Scientist: The site on this SCP2 sterol-binding domain-containing protein from Bacteroidota is rich in methionine, whose greasy, flexible side chain offers little for hydrogen bonds to grip. How does an 89-residue minibinder hold such a surface?

The target sequence is MDVKKFLFDLPNKANPDVLEGMSTLFHFDVADAGQFTVQLENGKLSVTEGFSGEPSCKVTTSAESFSKLISGDLNPMMAMMTGKLKISNPGEMLKYAKVFGLM

The starting binder is SLSARERLRKDKKEFAKFIKKDVKKVKTEKDFANFSAQIIFKRKVILKKAKKELGLTEEEVEEEQKELFTEEILKILDEKLEEVVKASQ

Predicted starting complex, target first:
Amino acid sequence: MDVKKFLFDLPNKANPDVLEGMSTLFHFDVADAGQFTVQLENGKLSVTEGFSGEPSCKVTTSAESFSKLISGDLNPMMAMMTGKLKISNPGEMLKYAKVFGLM
Amino acid sequence: SLSARERLRKDKKEFAKFIKKDVKKVKTEKDFANFSAQIIFKRKVILKKAKKELGLTEEEVEEEQKELFTEEILKILDEKLEEVVKASQ
């Protein structure tokens, strides 16, 4: 699975009702795939390449781990335990996990 | 130093022992989440101490992290996770 394609498709797949009232900014640092900014604001989800703005949560992983997380082949708790997934603000991530396909 | 290496080896042994013993107490998904948080905390403490005492590079820390999660330990955790998920259905 192509990580960049997945992330940039999120605005097209996101349920507008789920996005209502959300205001957050994430940085995704994905080894072998790149760096991305995902912003939710005013019922809108946007994705850009690179790090911009001030993130409320930073997610660090690899292209391989990210793909397995999205496909369900790697459990997020197992990934965090083993260091394959690092989340700077787990509470913030839990609020938005469904948007990222992790729940 | 040899003393720091021995402490790391003991810490890894105690880490594995903790997981093997305490996994038996995990019955629910909530228990597993709490257990996971304990594992993450213990992992961070061990690696921070080892990095400081041995002067490890980031690559060396990553290798030590992999050594904490042997195939045996991963199997124990994965099987318990499957068990608690199935029990919640």

Colleague: Structures and outcomes here all come from a model's predictions, not from measurement. At the start, the binder's second helix sets Phe32, Ser36, Ile39 and Ile40 around target Met81, while its Arg43 and Gln65 hydrogen-bond to the target backbone. Phe69 in a binder loop and Leu77 and Leu81 on the fourth helix add further packing. Each mutant is made from the best binder so far, the incumbent, and compared with it.

Scientist: Does I39E/L81V reduce the binder's affinity for the target?

Colleague: Yes, it is predicted to, so the starting design stays. Binder Ile39 lies against target Met81, and binder Leu81 against target Asn75 and Met78. The mutant has no reliable docked arrangement. A carboxylate beside methionine may be costly, and valine may be too short to replace leucine, but the two effects cannot be separated.

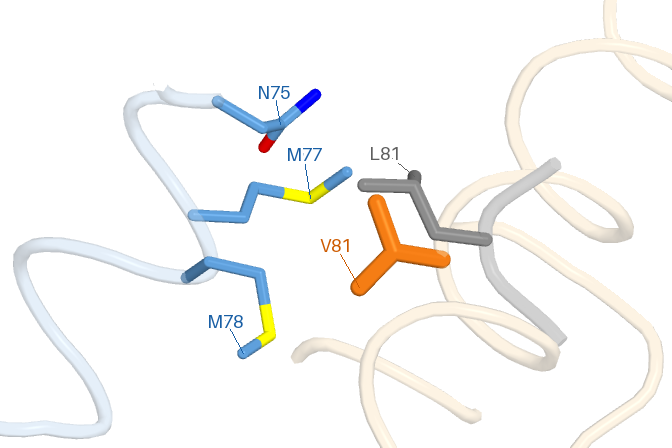
L81V near target Asn75, Met77 and Met78, with the old side chain gray, the new one orange and target residues blue. Here and below, any dashes link polar atoms that lie close in one sampled model; the text follows the consensus of the predictions, so the two can differ.

Scientist: Evaluate how F32I/L77Y affects the binder compared with the incumbent.

Colleague: It probably underperforms by a wide margin. Binder Phe32 covers target Met77 and Met81, and binder Leu77 meets target Met78 and Met81. The model cannot place the mutant with confidence. Removing a flat ring on one side of these methionines while adding a bulky phenol on another plausibly spoils the fit.

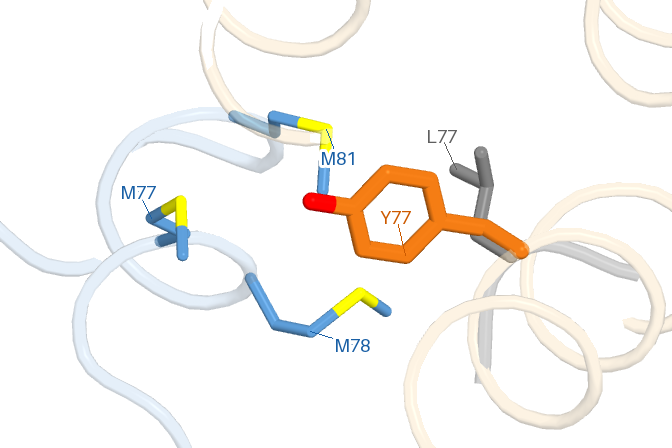
L77Y laid onto the earlier design's pose, with target Met77, Met78 and Met81.

Scientist: How does I40L/L77P stack up against the incumbent on binding?

Colleague: Far behind it in the prediction, with no trustworthy pose. Binder Ile40 normally touches target Met80 and Met81, and leucine keeps its greasiness but moves the branch. Proline at binder position 77 removes a packing leucine and a backbone hydrogen-bond donor from the fourth helix. I suspect the proline, though it is not tested alone.

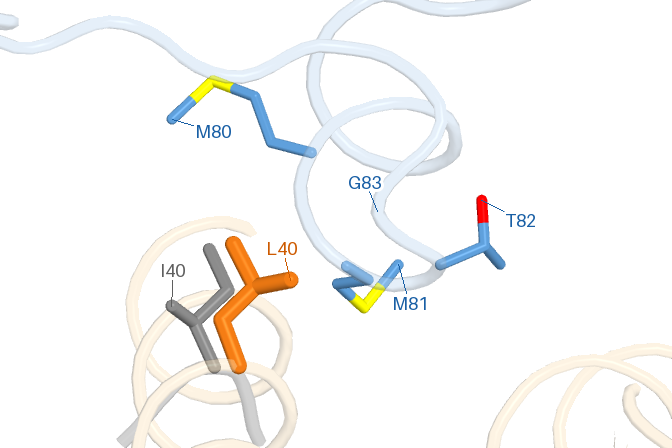
I40L superimposed on the earlier pose, with target Met80, Met81, Thr82 and Gly83.

Scientist: Is R43L/F69P expected to increase affinity?

Colleague: No; a large decrease is expected. Binder Arg43 hydrogen-bonds to the backbone of target Met80 and Met81, which a leucine side chain cannot do. Binder Phe69 rests on target Met81 and Thr82, and proline offers much less surface. The mutant's placement is uncertain, so the loss of both holds is an inference.

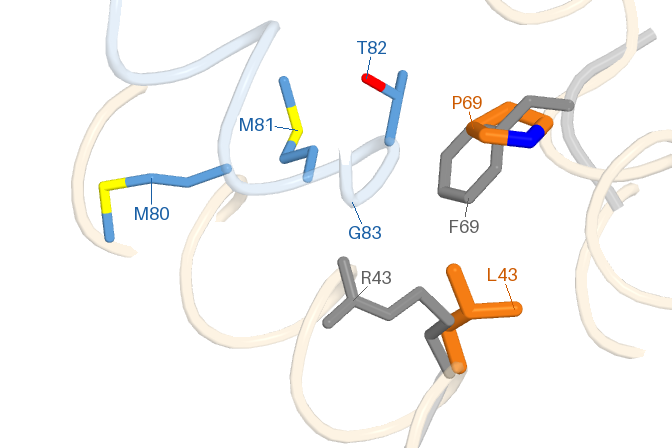
R43L/F69P laid onto the earlier pose, with target Met80, Met81, Thr82 and Gly83.

Scientist: Does A33F/Q65N strengthen or weaken the complex?

Colleague: Neither, as modelled, and the incumbent stays. Binder Ala33, on the second helix, only grazes target Met77, whereas phenylalanine settles against it. On the binder's third helix, Asn65 keeps the hydrogen bond that glutamine makes to the backbone of target Thr82. The shorter amide seems adequate, and the added packing brings no evident net gain.

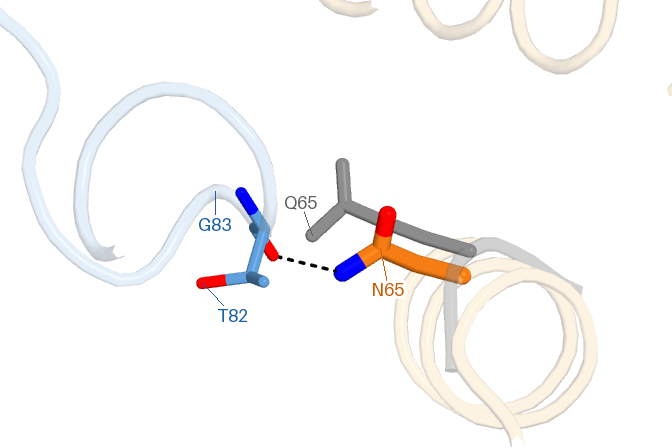
Q65N with target Thr82 and Gly83.

Scientist: Does Q65E/T70P reduce the binder's affinity?

Colleague: No, it raises the predicted affinity, and this mutant becomes the incumbent. Binder Glu65 trades the hydrogen bond to target Thr82 for a salt bridge with target Lys86. Binder position 70, in the loop, has no lasting target contact as threonine or proline. The charge pair may help, or proline may stiffen the loop carrying binder Phe69; neither can take sole credit.

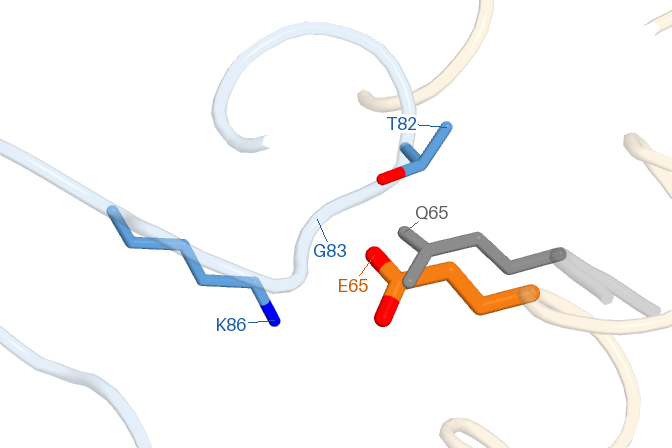
Q65E with target Thr82, Gly83 and Lys86.

Scientist: How would you evaluate L77F/L81F against that incumbent?

Colleague: It probably underperforms badly. Between them, these two binder leucines contact target Asn75, Met78 and Met81, and with phenylalanines no convincing complex emerges. Aromatic rings generally suit methionine, so the likely trouble is shape: two larger, rigid groups may hold the fourth helix away from the surface.

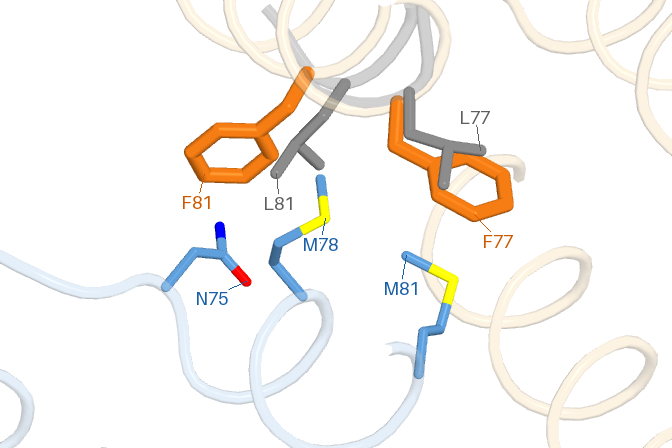
L77F/L81F with target Asn75, Met78 and Met81.

Scientist: Where does A33F/F69Y stand against the incumbent on binding?

Colleague: Behind it, by prediction. Binder Phe33 again leans on target Met77. Binder Tyr69 keeps the ring's contacts with target Met81 and Thr82 and adds a hydrogen bond to that methionine's backbone, while binder Leu74 gains packing against target Thr82. These gains do not explain the decline. Since A33F also appears in a neutral pair, I suspect the tyrosine, perhaps through the cost of stripping water from its hydroxyl.

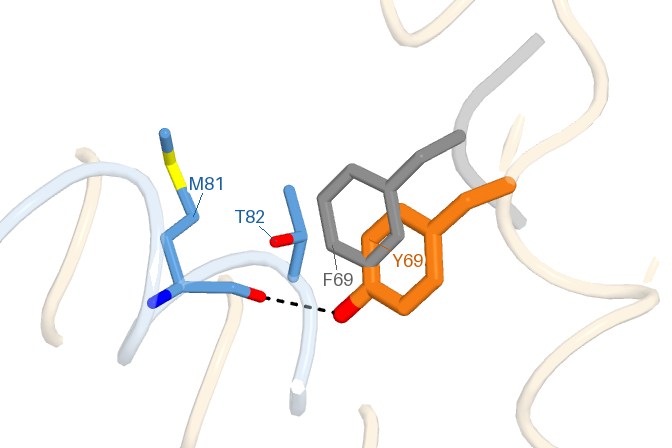
F69Y with target Met81 and Thr82.

Scientist: Should we expect I40L/L74Y to increase affinity?

Colleague: No; a steep drop is expected, and the docking becomes uncertain. Binder Ile40 sits against target Met80 and Met81, while binder Leu74, on the fourth helix, just brushes target Met78 and Thr82. Tyrosine may not fit there. Both mutants containing I40L fare very poorly, but each has another plausible culprit.

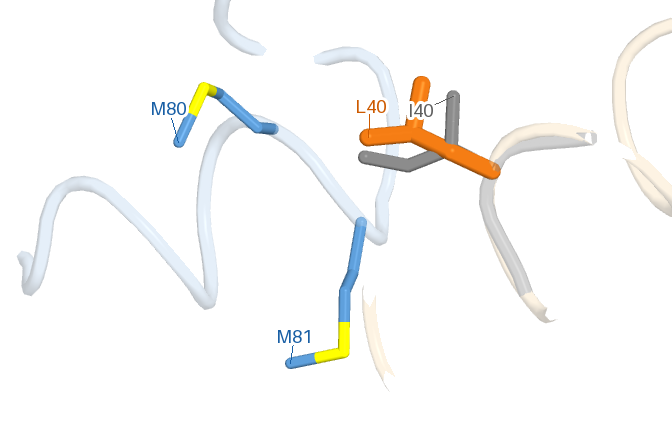
I40L overlaid on the earlier pose, with target Met80 and Met81.

Scientist: Does R9E/S36K strengthen or weaken the complex?

Colleague: It strengthens the modelled complex greatly, and both mutations join Q65E/T70P in the incumbent. Binder Ser36 touches target Met77 and Met81; lysine packs against Met81 alone, presumably through its hydrocarbon stem. The pose also shifts. Binder Arg43 gives up its bond to the backbone of target Met80, and now bonds to the backbone of target Thr82 and packs against that residue. Binder Glu65 also settles on target Thr82, losing its salt bridge, and binder Ile40 leaves target Met80.

Position 9, on the binder's first helix, has no persistent target contact before or after, but its charge reversal could act indirectly, so the gain belongs to the pair.

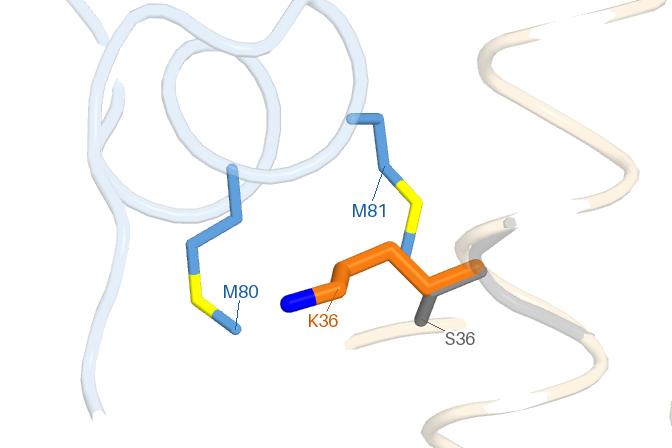
S36K with target Met80 and Met81, the old binder laid onto the new pose.

Scientist: Does I39W/V85L reduce affinity for the target?

Colleague: Yes, sharply, according to the prediction. Binder Ile39 contacts target Met81, and binder Val85, on the fourth helix, fits against target Gly91 and Leu94. No dependable pose remains. Both replacements are larger, and glycine lets a partner approach closely, so crowding at either spot is a reasonable guess.

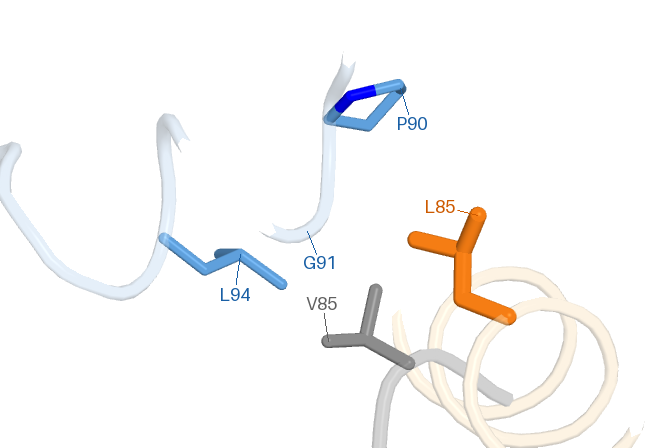
V85L with target Pro90, Gly91 and Leu94.

Scientist: Evaluate R7K/A33E relative to the incumbent.

Colleague: It probably matches it, and is not kept. In this pose, neither binder position 7, on the first helix, nor position 33 holds a steady target contact, before or after mutation. That may be why both a conservative swap and a new negative charge are tolerated.

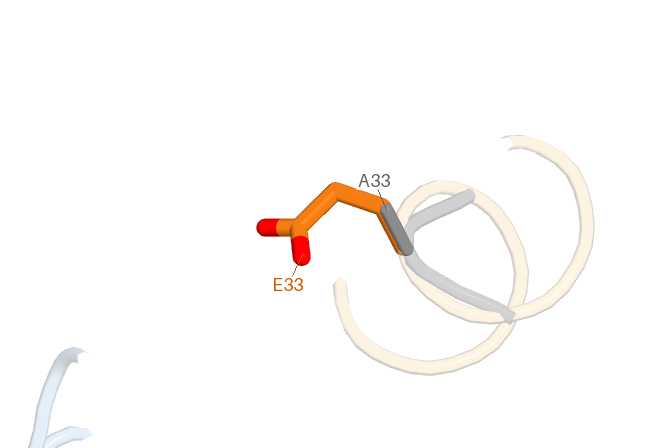
A33E, with no target residue close enough to be drawn.

Scientist: How does K36Y/V85I stack up on binding?

Colleague: It is predicted to fall behind the incumbent. Binder Tyr36 keeps the contact with target Met81 and adds packing and a backbone hydrogen bond at target Met80. Binder Ile85 reaches target Pro90 as well as Gly91 and Leu94. However, binder Phe32 loses target Met77 and Met81, and binder Leu74 loses target Asn75. The larger side chains may win their contacts at the expense of more useful ones.

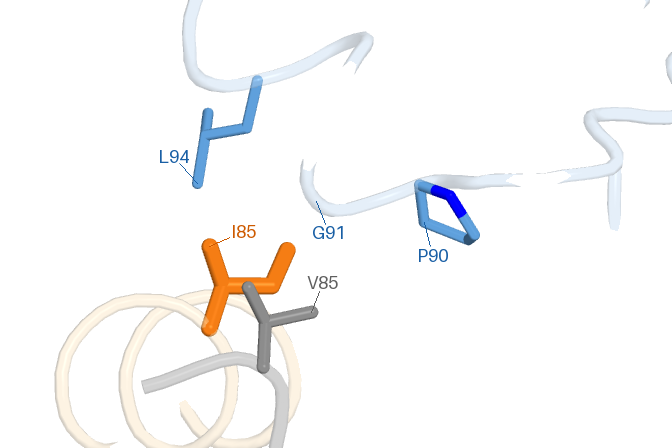
V85I with target Pro90, Gly91 and Leu94.

Scientist: Is K36M/V85I expected to increase affinity?

Colleague: No; a decrease is expected. Binder Met36 touches target Met80 in addition to Met81, and binder Ile85 again adds target Pro90, so the contacts leave the result unexplained. V85I is common to both mutants and could be responsible, but so is the removal of the binder's Lys36.

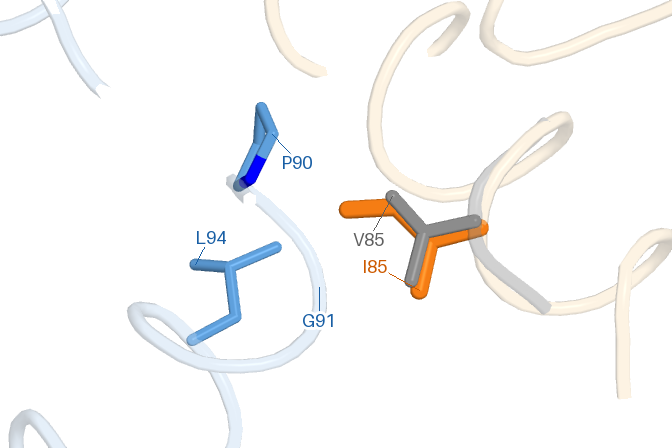
V85I beside target Pro90, Gly91 and Leu94.

Scientist: Does K36I/I40Y make the complex stronger or weaker?

Colleague: Weaker, as computed. Binder Ile36 still meets target Met81, but binder Tyr40 lies on target Thr82 and Gly83 instead of that methionine, and binder Arg43 loses its hydrogen bond to target Thr82. The ring may intrude on the arginine's space, although the missing lysine could matter here too.

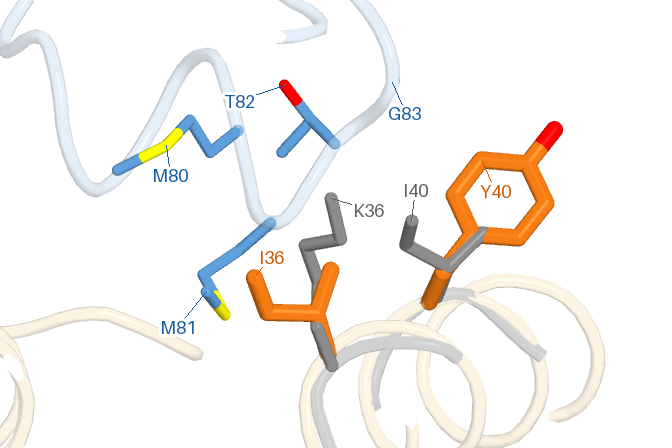
K36I/I40Y with target Met80, Met81, Thr82 and Gly83.

Scientist: Does I40H/K75E lower the binder's affinity?

Colleague: No, predicted affinity stays about the same, and the incumbent remains. Binder His40 only skims target Met81, where isoleucine packs against it. Position 75, on the binder's fourth helix, has no stable target contact with either charge. Close packing at position 40 therefore seems dispensable in this pose, unless the charge reversal compensates.

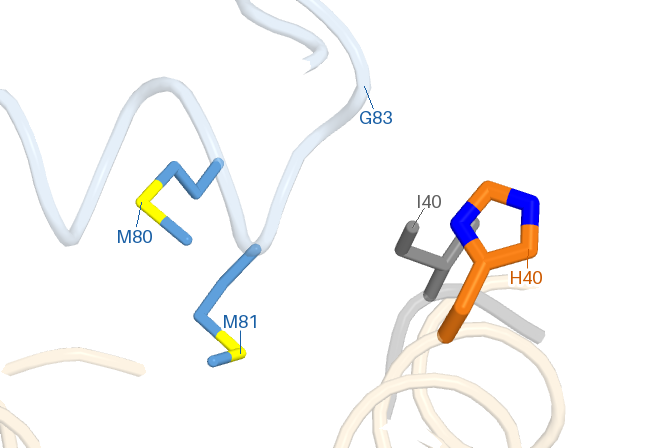
I40H with target Met80, Met81 and Gly83.

Scientist: Evaluate how E29D/V45S compares with the incumbent.

Colleague: It probably matches it, and is not carried forward. Both positions lie on the binder's second helix. Its Glu29 makes glancing contact with target Pro90 and Gly91, which the shorter aspartate does not sustain, and position 45 has no consistent target contact as valine or serine. Neither appears to bear much of the interface.

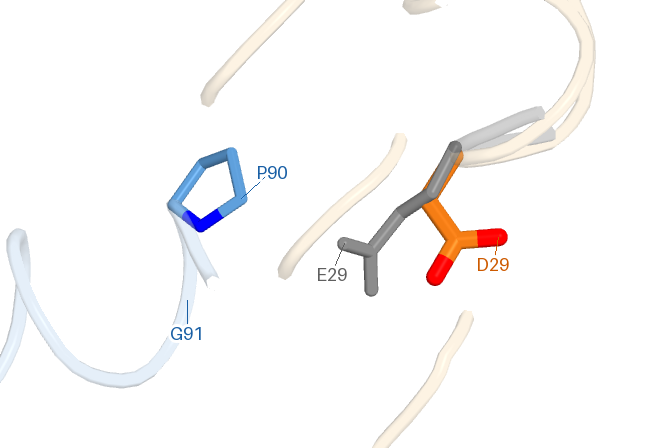
E29D with target Pro90 and Gly91.

Scientist: Which design is best overall?

Colleague: The one carrying R9E/S36K/Q65E/T70P. It is predicted to bind far better than the start, with a confidently modelled interface.

Its sequence is SLSARERLEKDKKEFAKFIKKDVKKVKTEKDFANFKAQIIFKRKVILKKAKKELGLTEEEVEEEEKELFPEEILKILDEKLEEVVKASQ

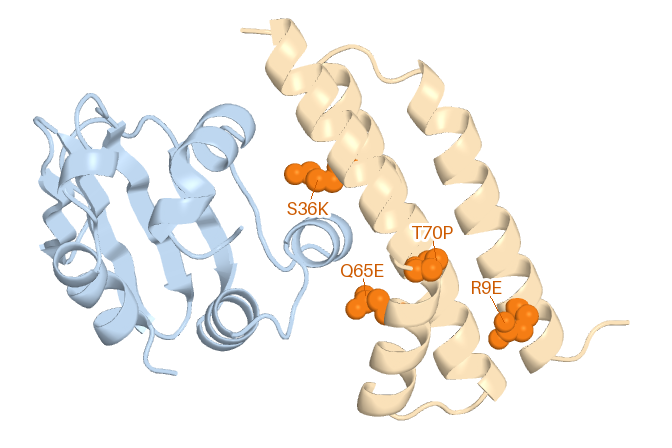
The whole final complex, with the target pale blue, the binder pale orange and the side chains that differ from the start as orange spheres.

Scientist: So what does this target want from a binder?

Colleague: The predictions favor a closely fitted hydrophobic cradle for target Met81, built from binder Phe32, Ile39, Phe69 and Leu77, with Ile40 apparently less critical. Along the binder's fourth helix, they favor modest aliphatic side chains: Leu74 against target Asn75, Met77 and Met78, Leu81 against target Met77 and Pro90, and Val85 against target Gly91 and Leu94.

Around that core, they favor charged side chains that can also pack. Binder Lys36 lies on target Met81, and binder Arg43 and Glu65 on target Thr82, with the arginine bonding to its backbone. The binder's Lys36 and Glu65 arrive with Glu9 and Pro70 respectively, so those pairs are best kept together.

They disfavor mutants that enlarge the fourth helix's contact residues, put charge or a bulky ring at binder position 39, or replace a packing residue with proline, though each warning rests on paired mutations. Positions away from the interface appear more forgiving. On this methionine surface, the predictions reward a preserved fit more reliably than added contacts.